# Fitting a nanobody to a head decoration protein

A tryptophan, the only one in the target's sequence, sat in a helix at this binding site. Nearby lay a strand rich in threonine and a patch of mostly nonpolar side chains. The target was the head decoration protein of Negativicoccus succinicivorans, possibly a single domain of it, and the binder was a nanobody. Every structure and outcome here was computed, and none was checked by experiment.

Target sequence: MNLVNKNVGSAAWETLLAGNFPVKTRTITLKKPDKEILFGSAIGLATADKKGALVSKAASDGTEKVYGILLHDVAVADADVPAVVAVTGEFVQDHIIFADGTKADDVRLQAEDRNIYLRKLVNVDKGEK

Starting nanobody: QVQLQQSGGGLVQAGGSLRLSCAASGRTSDIHAVGWFRQAPGKEREFVGGILWLIGLTTYADSVRGRFTISRDDAKATVYLQMNSLKPEDTAVYYCATDEDGEEYDQEMNPDIWGQGTQVTVSS

Co-folded model of the target and the binder:
Amino acid sequence: MNLVNKNVGSAAWETLLAGNFPVKTRTITLKKPDKEILFGSAIGLATADKKGALVSKAASDGTEKVYGILLHDVAVADADVPAVVAVTGEFVQDHIIFADGTKADDVRLQAEDRNIYLRKLVNVDKGEK
Amino acid sequence: QVQLQQSGGGLVQAGGSLRLSCAASGRTSDIHAVGWFRQAPGKEREFVGGILWLIGLTTYADSVRGRFTISRDDAKATVYLQMNSLKPEDTAVYYCATDEDGEEYDQEMNPDIWGQGTQVTVSS
Repeated sequence: MNLVNKNVGSAAWETLLAGNFPVKTRTITLKKPDKEILFGSAIGLATADKKGALVSKAASDGTEKVYGILLHDVAVADADVPAVVAVTGEFVQDHIIFADGTKADDVRLQAEDRNIYLRKLVNVDKGEK
Repeated sequence: QVQLQQSGGGLVQAGGSLRLSCAASGRTSDIHAVGWFRQAPGKEREFVGGILWLIGLTTYADSVRGRFTISRDDAKATVYLQMNSLKPEDTAVYYCATDEDGEEYDQEMNPDIWGQGTQVTVSS
């Protein structure tokens, strides 16, 4: 699977989306990724430095809340890296990745306050590929 | 600070093609997106299309979808607008633009940094 180049086109976009709510995007600084962070990961921003990390309900530094949904894979790096996230939109919740132990229901109401809607859909495309 | 330098443009017959260039210089790491806009005489400036800098995702206004293509040459920090199947109504001054702290790459862009503009004239 060619992760980076496939996410440049509209096909990766379609697999995340559950509706027509407008998608807005932002480039953020992601904290040094010590492991690959995949397309579709929920990203929160630490309050102190505005740097992104995978959302975990166990966090207390601000990254327990969804800021955006990662639109590309991010490889392991030795330093903070730029990343592009969707900051609004309707997403198929089963395609969204959180840190261990965190589920869409843990963040649903908070995410909706930011116009990020996590949908429970019976999606035929979810079973195709 | 980012600066945008445009090139290309000119006179072309209907059905023809042109490629516009938009070279970014300065703090290009601050770029989120580059948008293309156009303004015909007596009309408001309108969005043509945009590209996310880091990942190359593009979007287009309905009036140009399928005819115009935006691409990026990372090594040259340059964005291109390839315009095919040109029509007289495409005649306008074309601008590239960016917003160092912006959030959009579609028609909702409100850029604060603009290129100098390039005239495109399509004769019938």

Residues are numbered sequentially along each chain, not by an antibody scheme. Each candidate was made from the best design so far and compared with it.

## CDR2 and the nonpolar patch

The first candidate changed the binder's Leu54 to Thr, in CDR2, and was predicted to diminish binding sharply. Leucine had rested against the target's Pro82, Ala83 and Val84, while the variant could not be placed reliably. Threonine is shorter and carries a hydroxyl, so it probably covered this nonpolar stretch poorly.

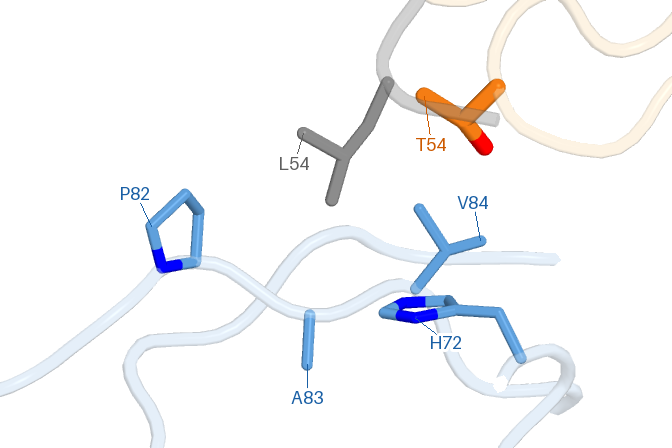
Leu54 to Thr beside His72, Pro82, Ala83 and Val84, with the old side chain gray, the new one orange and target residues blue. These views use one predicted model apiece and draw its polar contacts as dashes; the text goes by what most predictions agree on, which may be fewer bonds.

Changing Leu54 to Phe together with Glu103 to His, in CDR3, was predicted to diminish binding. Glu103 had formed a salt bridge with the target's Arg26 and a backbone-to-backbone hydrogen bond with its Thr25. The new arrangement was uncertain, and this candidate alone could not show which change was responsible.

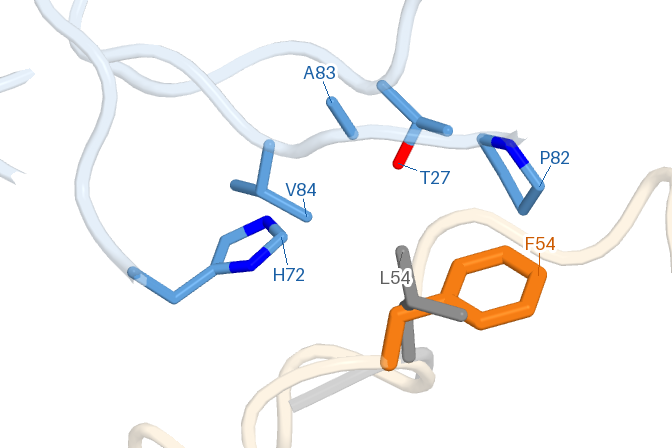
Leu54 to Phe, with target residues Thr27, His72, Pro82, Ala83 and Val84.

Next came Ile55 to Phe with Leu57 to Val, both in CDR2, and predicted binding fell steeply. Ile55 had lain against the target's His72 and Val84, and Leu57 against its Trp13. No dependable binding mode emerged. The ring may have crowded one spot, or valine may have fallen short of the other.

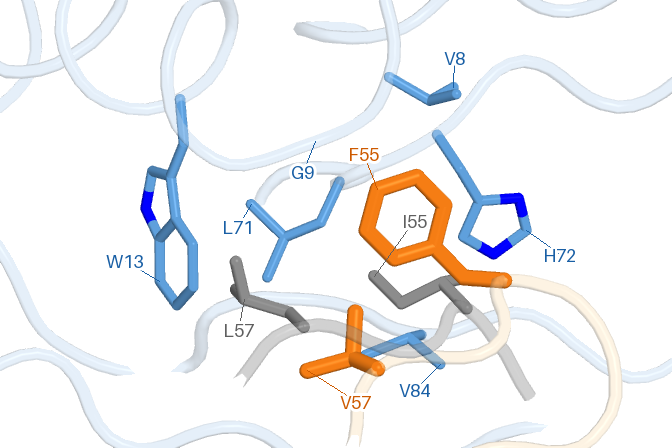
Ile55 to Phe and Leu57 to Val, near the target's Trp13, Leu71, His72 and Val84.

A candidate combining Leu52 to Val and Leu57 to Arg, again in CDR2, was predicted to diminish binding. The two leucines had contacted the target's Thr25 and Trp13, respectively, and the variant's position was unresolved. Less nonpolar surface at 52 or a new charge at 57 could each have contributed.

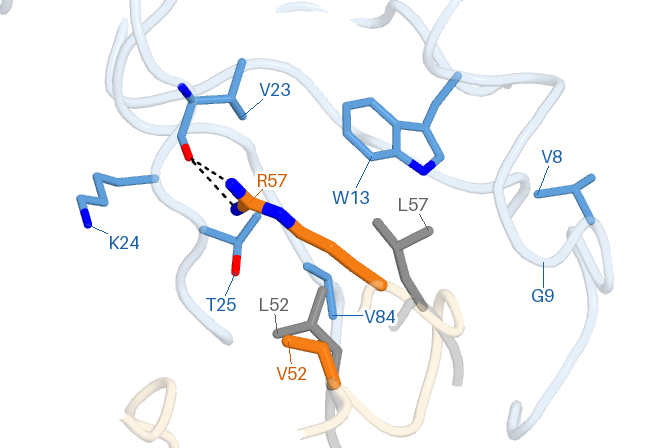
Leu52 to Val and Leu57 to Arg, with target residues including Trp13, Thr25 and Val84.

On its own, Leu54 to Phe was predicted to diminish binding greatly. Leucine's fit against the target's Pro82 to Val84 gave way to an uncertain complex. Since both a smaller polar residue and a larger aromatic one had lost ground, shape seemed to matter alongside hydrophobicity. The starting nanobody remained the best design so far.

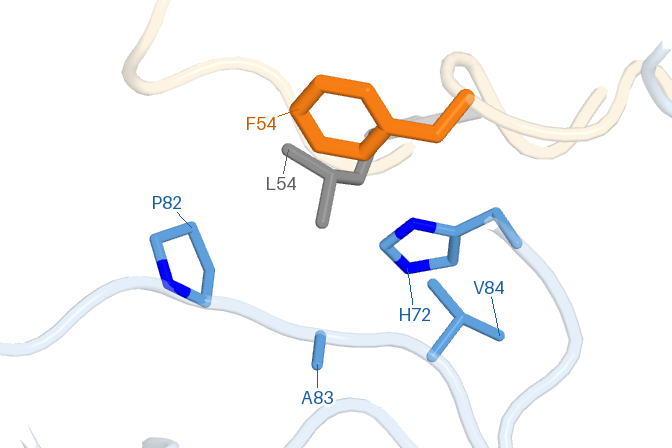
Leu54 to Phe, beside the target's His72, Pro82, Ala83 and Val84.

## The strand from Thr25 to Thr27 and its flank

Glu104 to Asp, in CDR3, was predicted to boost binding and was carried forward. Glutamate had made a salt bridge with the target's Lys24, whereas aspartate, one methylene shorter, simply lay against that lysine. The nanobody also settled differently on the target. Losing a salt bridge does not explain a gain, so the benefit may have come from this repositioning.

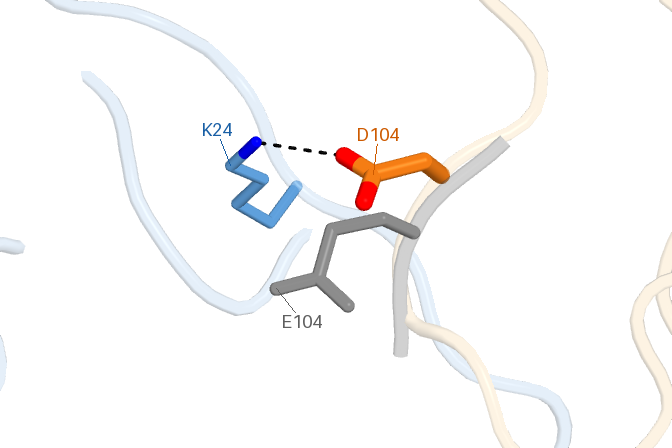
Glu104 to Asp, next to the target's Lys24.

Pairing His32 to Leu, in CDR1, with Glu103 to Tyr brought a large predicted loss of binding. His32 had nestled along the target's Thr25, Arg26 and Thr27, hydrogen bonding to the side chains and backbones of both threonines. Glu103 had held its salt bridge to Arg26. The variant's placement was unreliable, but leucine's side chain cannot hydrogen bond and tyrosine has no charge, so either loss could have mattered.

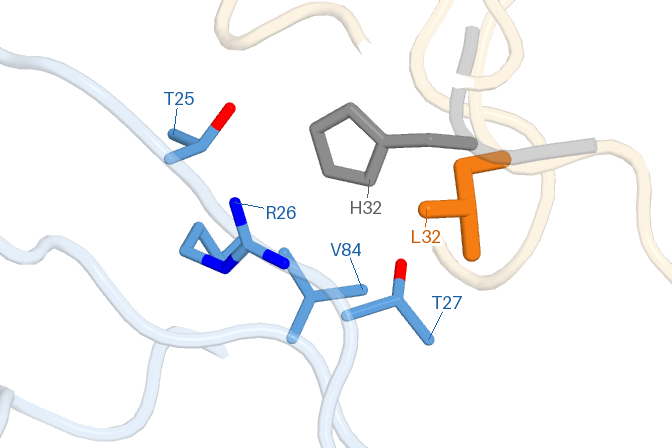
His32 to Leu, with the variant laid onto the earlier design's pose beside the target's Thr25, Arg26, Thr27 and Val84.

His32 to Tyr alone was also predicted to diminish binding severely. The hydrogen bonds to the target's Thr25 and Thr27 were replaced by no well-defined interface. Histidine offers two nitrogens on a compact ring, while tyrosine holds a single hydroxyl much farther out. The strand probably needed polar atoms at histidine's particular spacing.

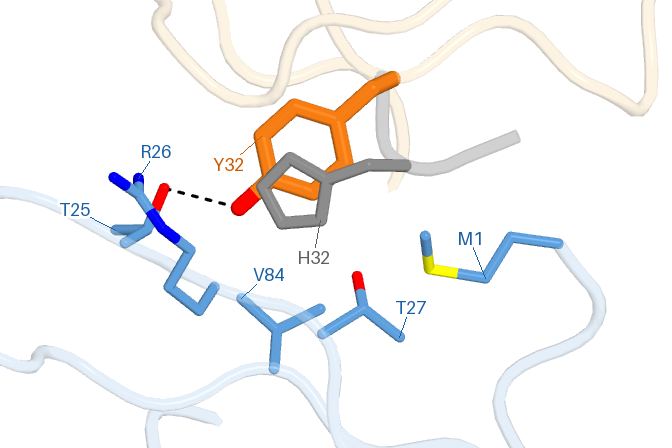
His32 to Tyr, with the target's Met1, Thr25, Arg26, Thr27 and Val84.

## CDR2 and the surface around Trp13

With Leu52 to Gly and Leu54 to Ile, the next candidate was predicted to diminish binding substantially. The leucines had met the target's Thr25 and its Pro82 to Val84 stretch, and the variant found no trustworthy position. Glycine removes a side chain and may loosen the loop, while isoleucine branches closer to the backbone than leucine. Their effects could not be separated.

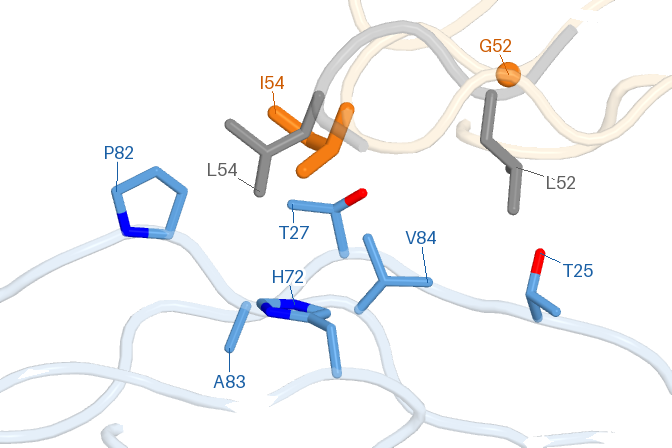
Leu52 to Gly and Leu54 to Ile, near the target's Thr25, Thr27, His72 and Pro82 to Val84.

Leu57 to Trp with Glu103 to His was predicted to boost binding, and both changes joined Asp104 in the best design so far. Where leucine had reached only the target's Trp13, the broad indole ring met Leu3, Lys6, Val8, Trp13 and Leu71. His103 merely grazed Arg26, giving up the salt bridge, and the binder's Asp104 lost its contact with Lys24.

The wider nonpolar contact was a plausible source of the gain, though neither change was tested alone. His103 may also have helped, since it had earlier appeared to soften the loss from Phe54.

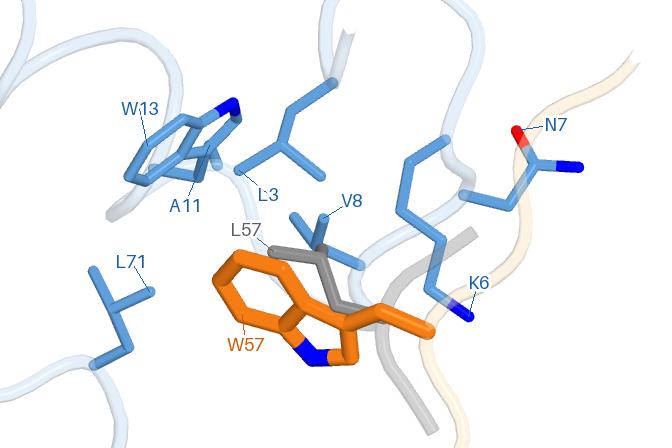
Leu57 to Trp, among target residues including Leu3, Lys6, Val8, Trp13 and Leu71.

Changing Gly50 to Glu, at the start of CDR2, was predicted to diminish binding. Neither residue made a consistent contact with the target, yet the nanobody's position moved. Direct contacts did not explain the loss, though a charged side chain where there had been none might have disturbed the neighbouring loops.

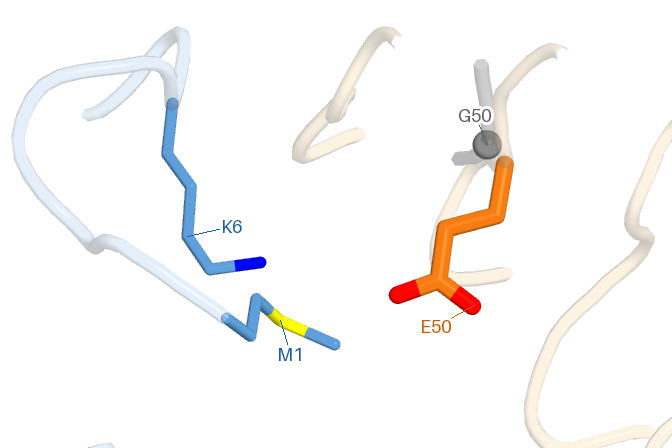
Gly50 to Glu, with the target's Met1 and Lys6.

## CDR3 and CDR2 across the strand and the patch

Tyr105 to Ile and Met109 to Thr, both in CDR3, were together predicted to boost binding strongly, and both were kept. Tyr105, which had begun against the target's Thr25, by now only brushed its Met1, and Met109 had no regular partner on the target. Neither replacement made a lasting contact, leaving the gain unexplained by these side chains' own interactions.

An effect on the loop's shape was possible. In the resulting design, the binder's Asp104 hydrogen bonded to the target's Thr25, and its His103 to Arg26.

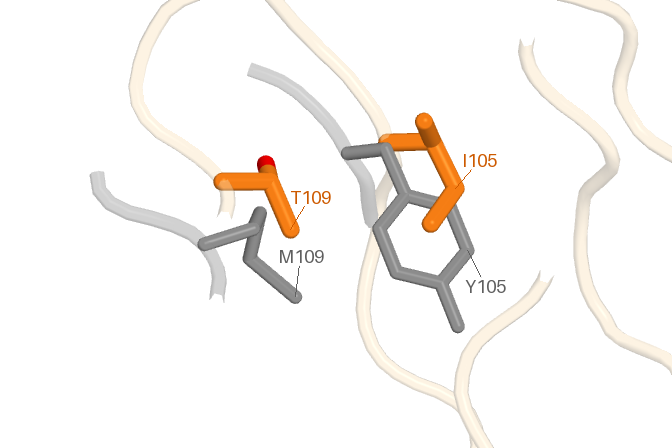
Tyr105 to Ile and Met109 to Thr, with no target residue close enough to be drawn.

Leu52 to Arg, in CDR2, produced a steep drop in predicted binding. Leucine had only skimmed the target's Thr25 and Val84, yet with arginine the complex became uncertain. A long, charged side chain may have been hard to accommodate there, or leucine may have supported the loop itself.

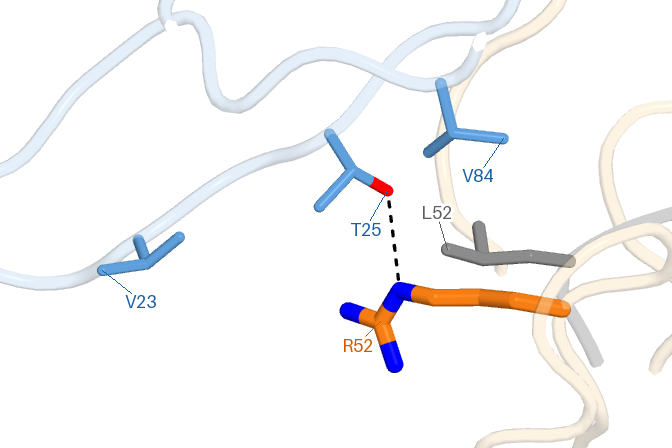
Leu52 to Arg, near the target's Val23, Thr25 and Val84.

Returning Asp104 to Glu was predicted to diminish binding. Aspartate had sat snugly against the target's Thr25, hydrogen bonding to its side chain and backbone. Glutamate kept both kinds of bond but leaned against Lys24 instead. This agreed with the earlier comparison at position 104 and suggested that the shorter acid let the loop sit better.

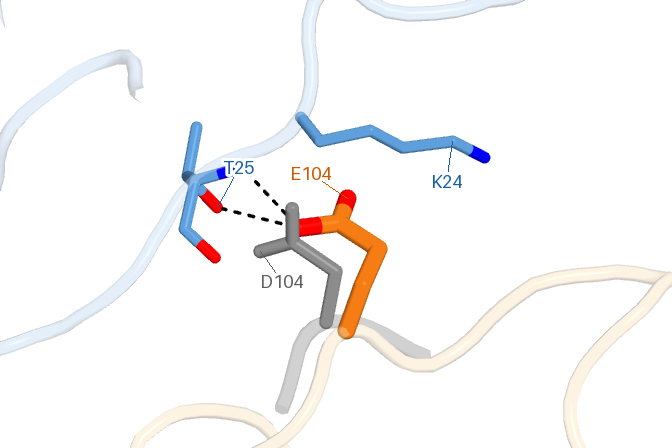
Asp104 to Glu, with the old binder laid onto the new pose beside the target's Lys24 and Thr25.

The combination of Leu52 to Asp and Asp104 to Pro was predicted to diminish binding heavily. The variant could not be positioned with any assurance. Aspartate at 52 put a charge where leucine had lightly met the target's Thr25 and Val84. Proline at 104 removed the carboxylate suited to bonding with Thr25 and constrained the backbone. Either could have been costly.

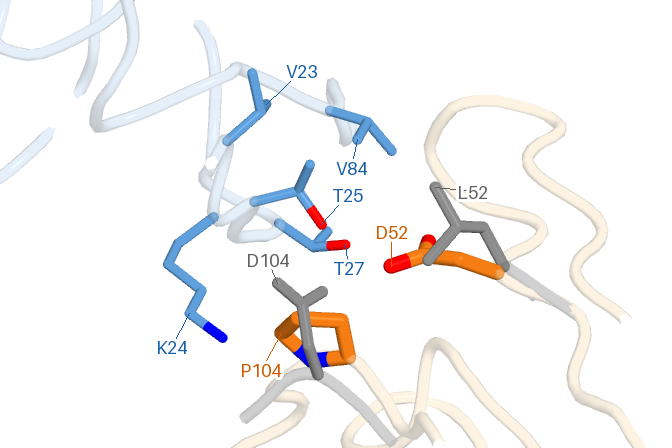
Leu52 to Asp and Asp104 to Pro, laid onto the earlier design's pose near the target's Val23, Lys24, Thr25, Thr27 and Val84.

When Ile55 to Pro accompanied Asp104 to Glu, predicted binding fell a long way. The old contacts, Ile55 with the target's His72 and Val84 and Asp104 with its Thr25, gave way to an ill-defined complex. Glu104 alone had cost less, so proline probably added harm by shrinking the nonpolar contact or bending CDR2.

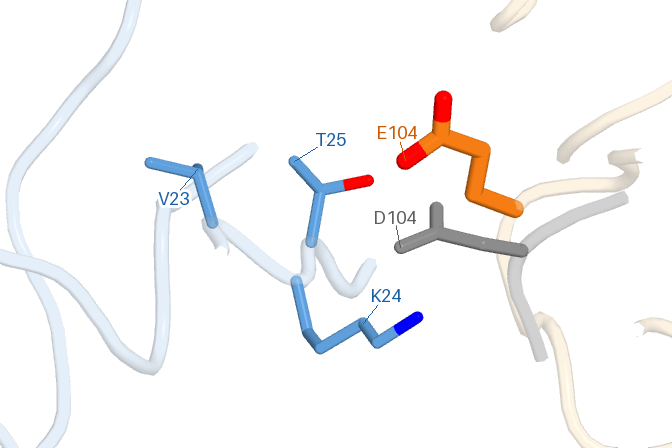
Asp104 to Glu, laid onto the earlier design's pose beside the target's Val23, Lys24 and Thr25.

Leu54 to Ala with Ile55 to Arg was predicted to diminish binding dramatically. These neighbours had jointly covered the target's His72 and Pro82 to Val84, and no credible arrangement was found without them. Alanine likely left much of the patch bare, while arginine brought charge to a largely nonpolar surface, though their shares were unknown.

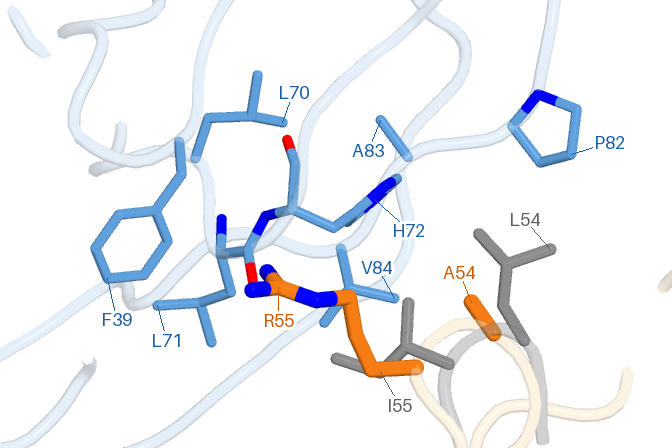
Leu54 to Ala and Ile55 to Arg, laid onto the earlier design's pose near target residues including Leu71, His72 and Pro82 to Val84.

For His103 to Tyr with Asp104 to Glu, the prediction was a large loss of binding. Histidine's hydrogen bond to the target's Arg26 became a simple contact with the tyrosine. Glu104 still bonded to Thr25, and it also touched Lys24 and bonded to the backbone of Met1. The loss exceeded that from Glu104 alone, suggesting that tyrosine suited Arg26 less well than histidine.

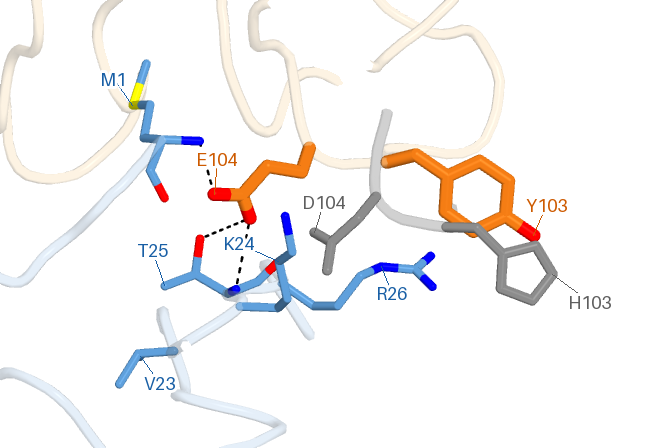
His103 to Tyr and Asp104 to Glu, with the target's Met1 and Val23 to Arg26.

## The whole interface

The best design overall carried Leu57 to Trp, Glu103 to His, Glu104 to Asp, Tyr105 to Ile and Met109 to Thr. It was predicted to bind far better than the starting nanobody, with a confidently modelled interface.

Final nanobody: QVQLQQSGGGLVQAGGSLRLSCAASGRTSDIHAVGWFRQAPGKEREFVGGILWLIGWTTYADSVRGRFTISRDDAKATVYLQMNSLKPEDTAVYYCATDEDGHDIDQETNPDIWGQGTQVTVSS

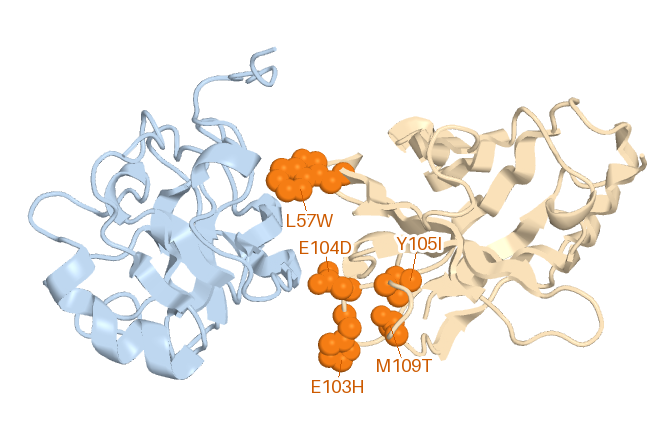
The whole final complex, with the target pale blue, the binder pale orange and side chains that differ from the start as orange spheres.

Along the target's strand, the predictions favored compact polar side chains. The binder's His32 bonded to Thr25 and Thr27, Asp104 to Thr25, and His103 to Arg26. The backbone of the binder's Asp101 also bonded to Arg26, and its Asp106 formed a salt bridge with Lys24, though neither position was varied.

On the nonpolar surface, the predictions favored the binder's Leu54 against Pro82 to Val84, Ile55 against His72 and Val84, and a broad tryptophan at 57 against Trp13 and Leu71. Away from the main contacts, they favored keeping Gly50 and Leu52 and adopting Ile105 and Thr109 as a pair.

They argued against tyrosine at 32 or 103, the longer acid at 104, charge at 50 or 52, and reshaping the side chains at 54 and 55. In the models, this target preferred closely fitted nonpolar residues on the patch and short, well-placed hydrogen-bonding groups along the strand.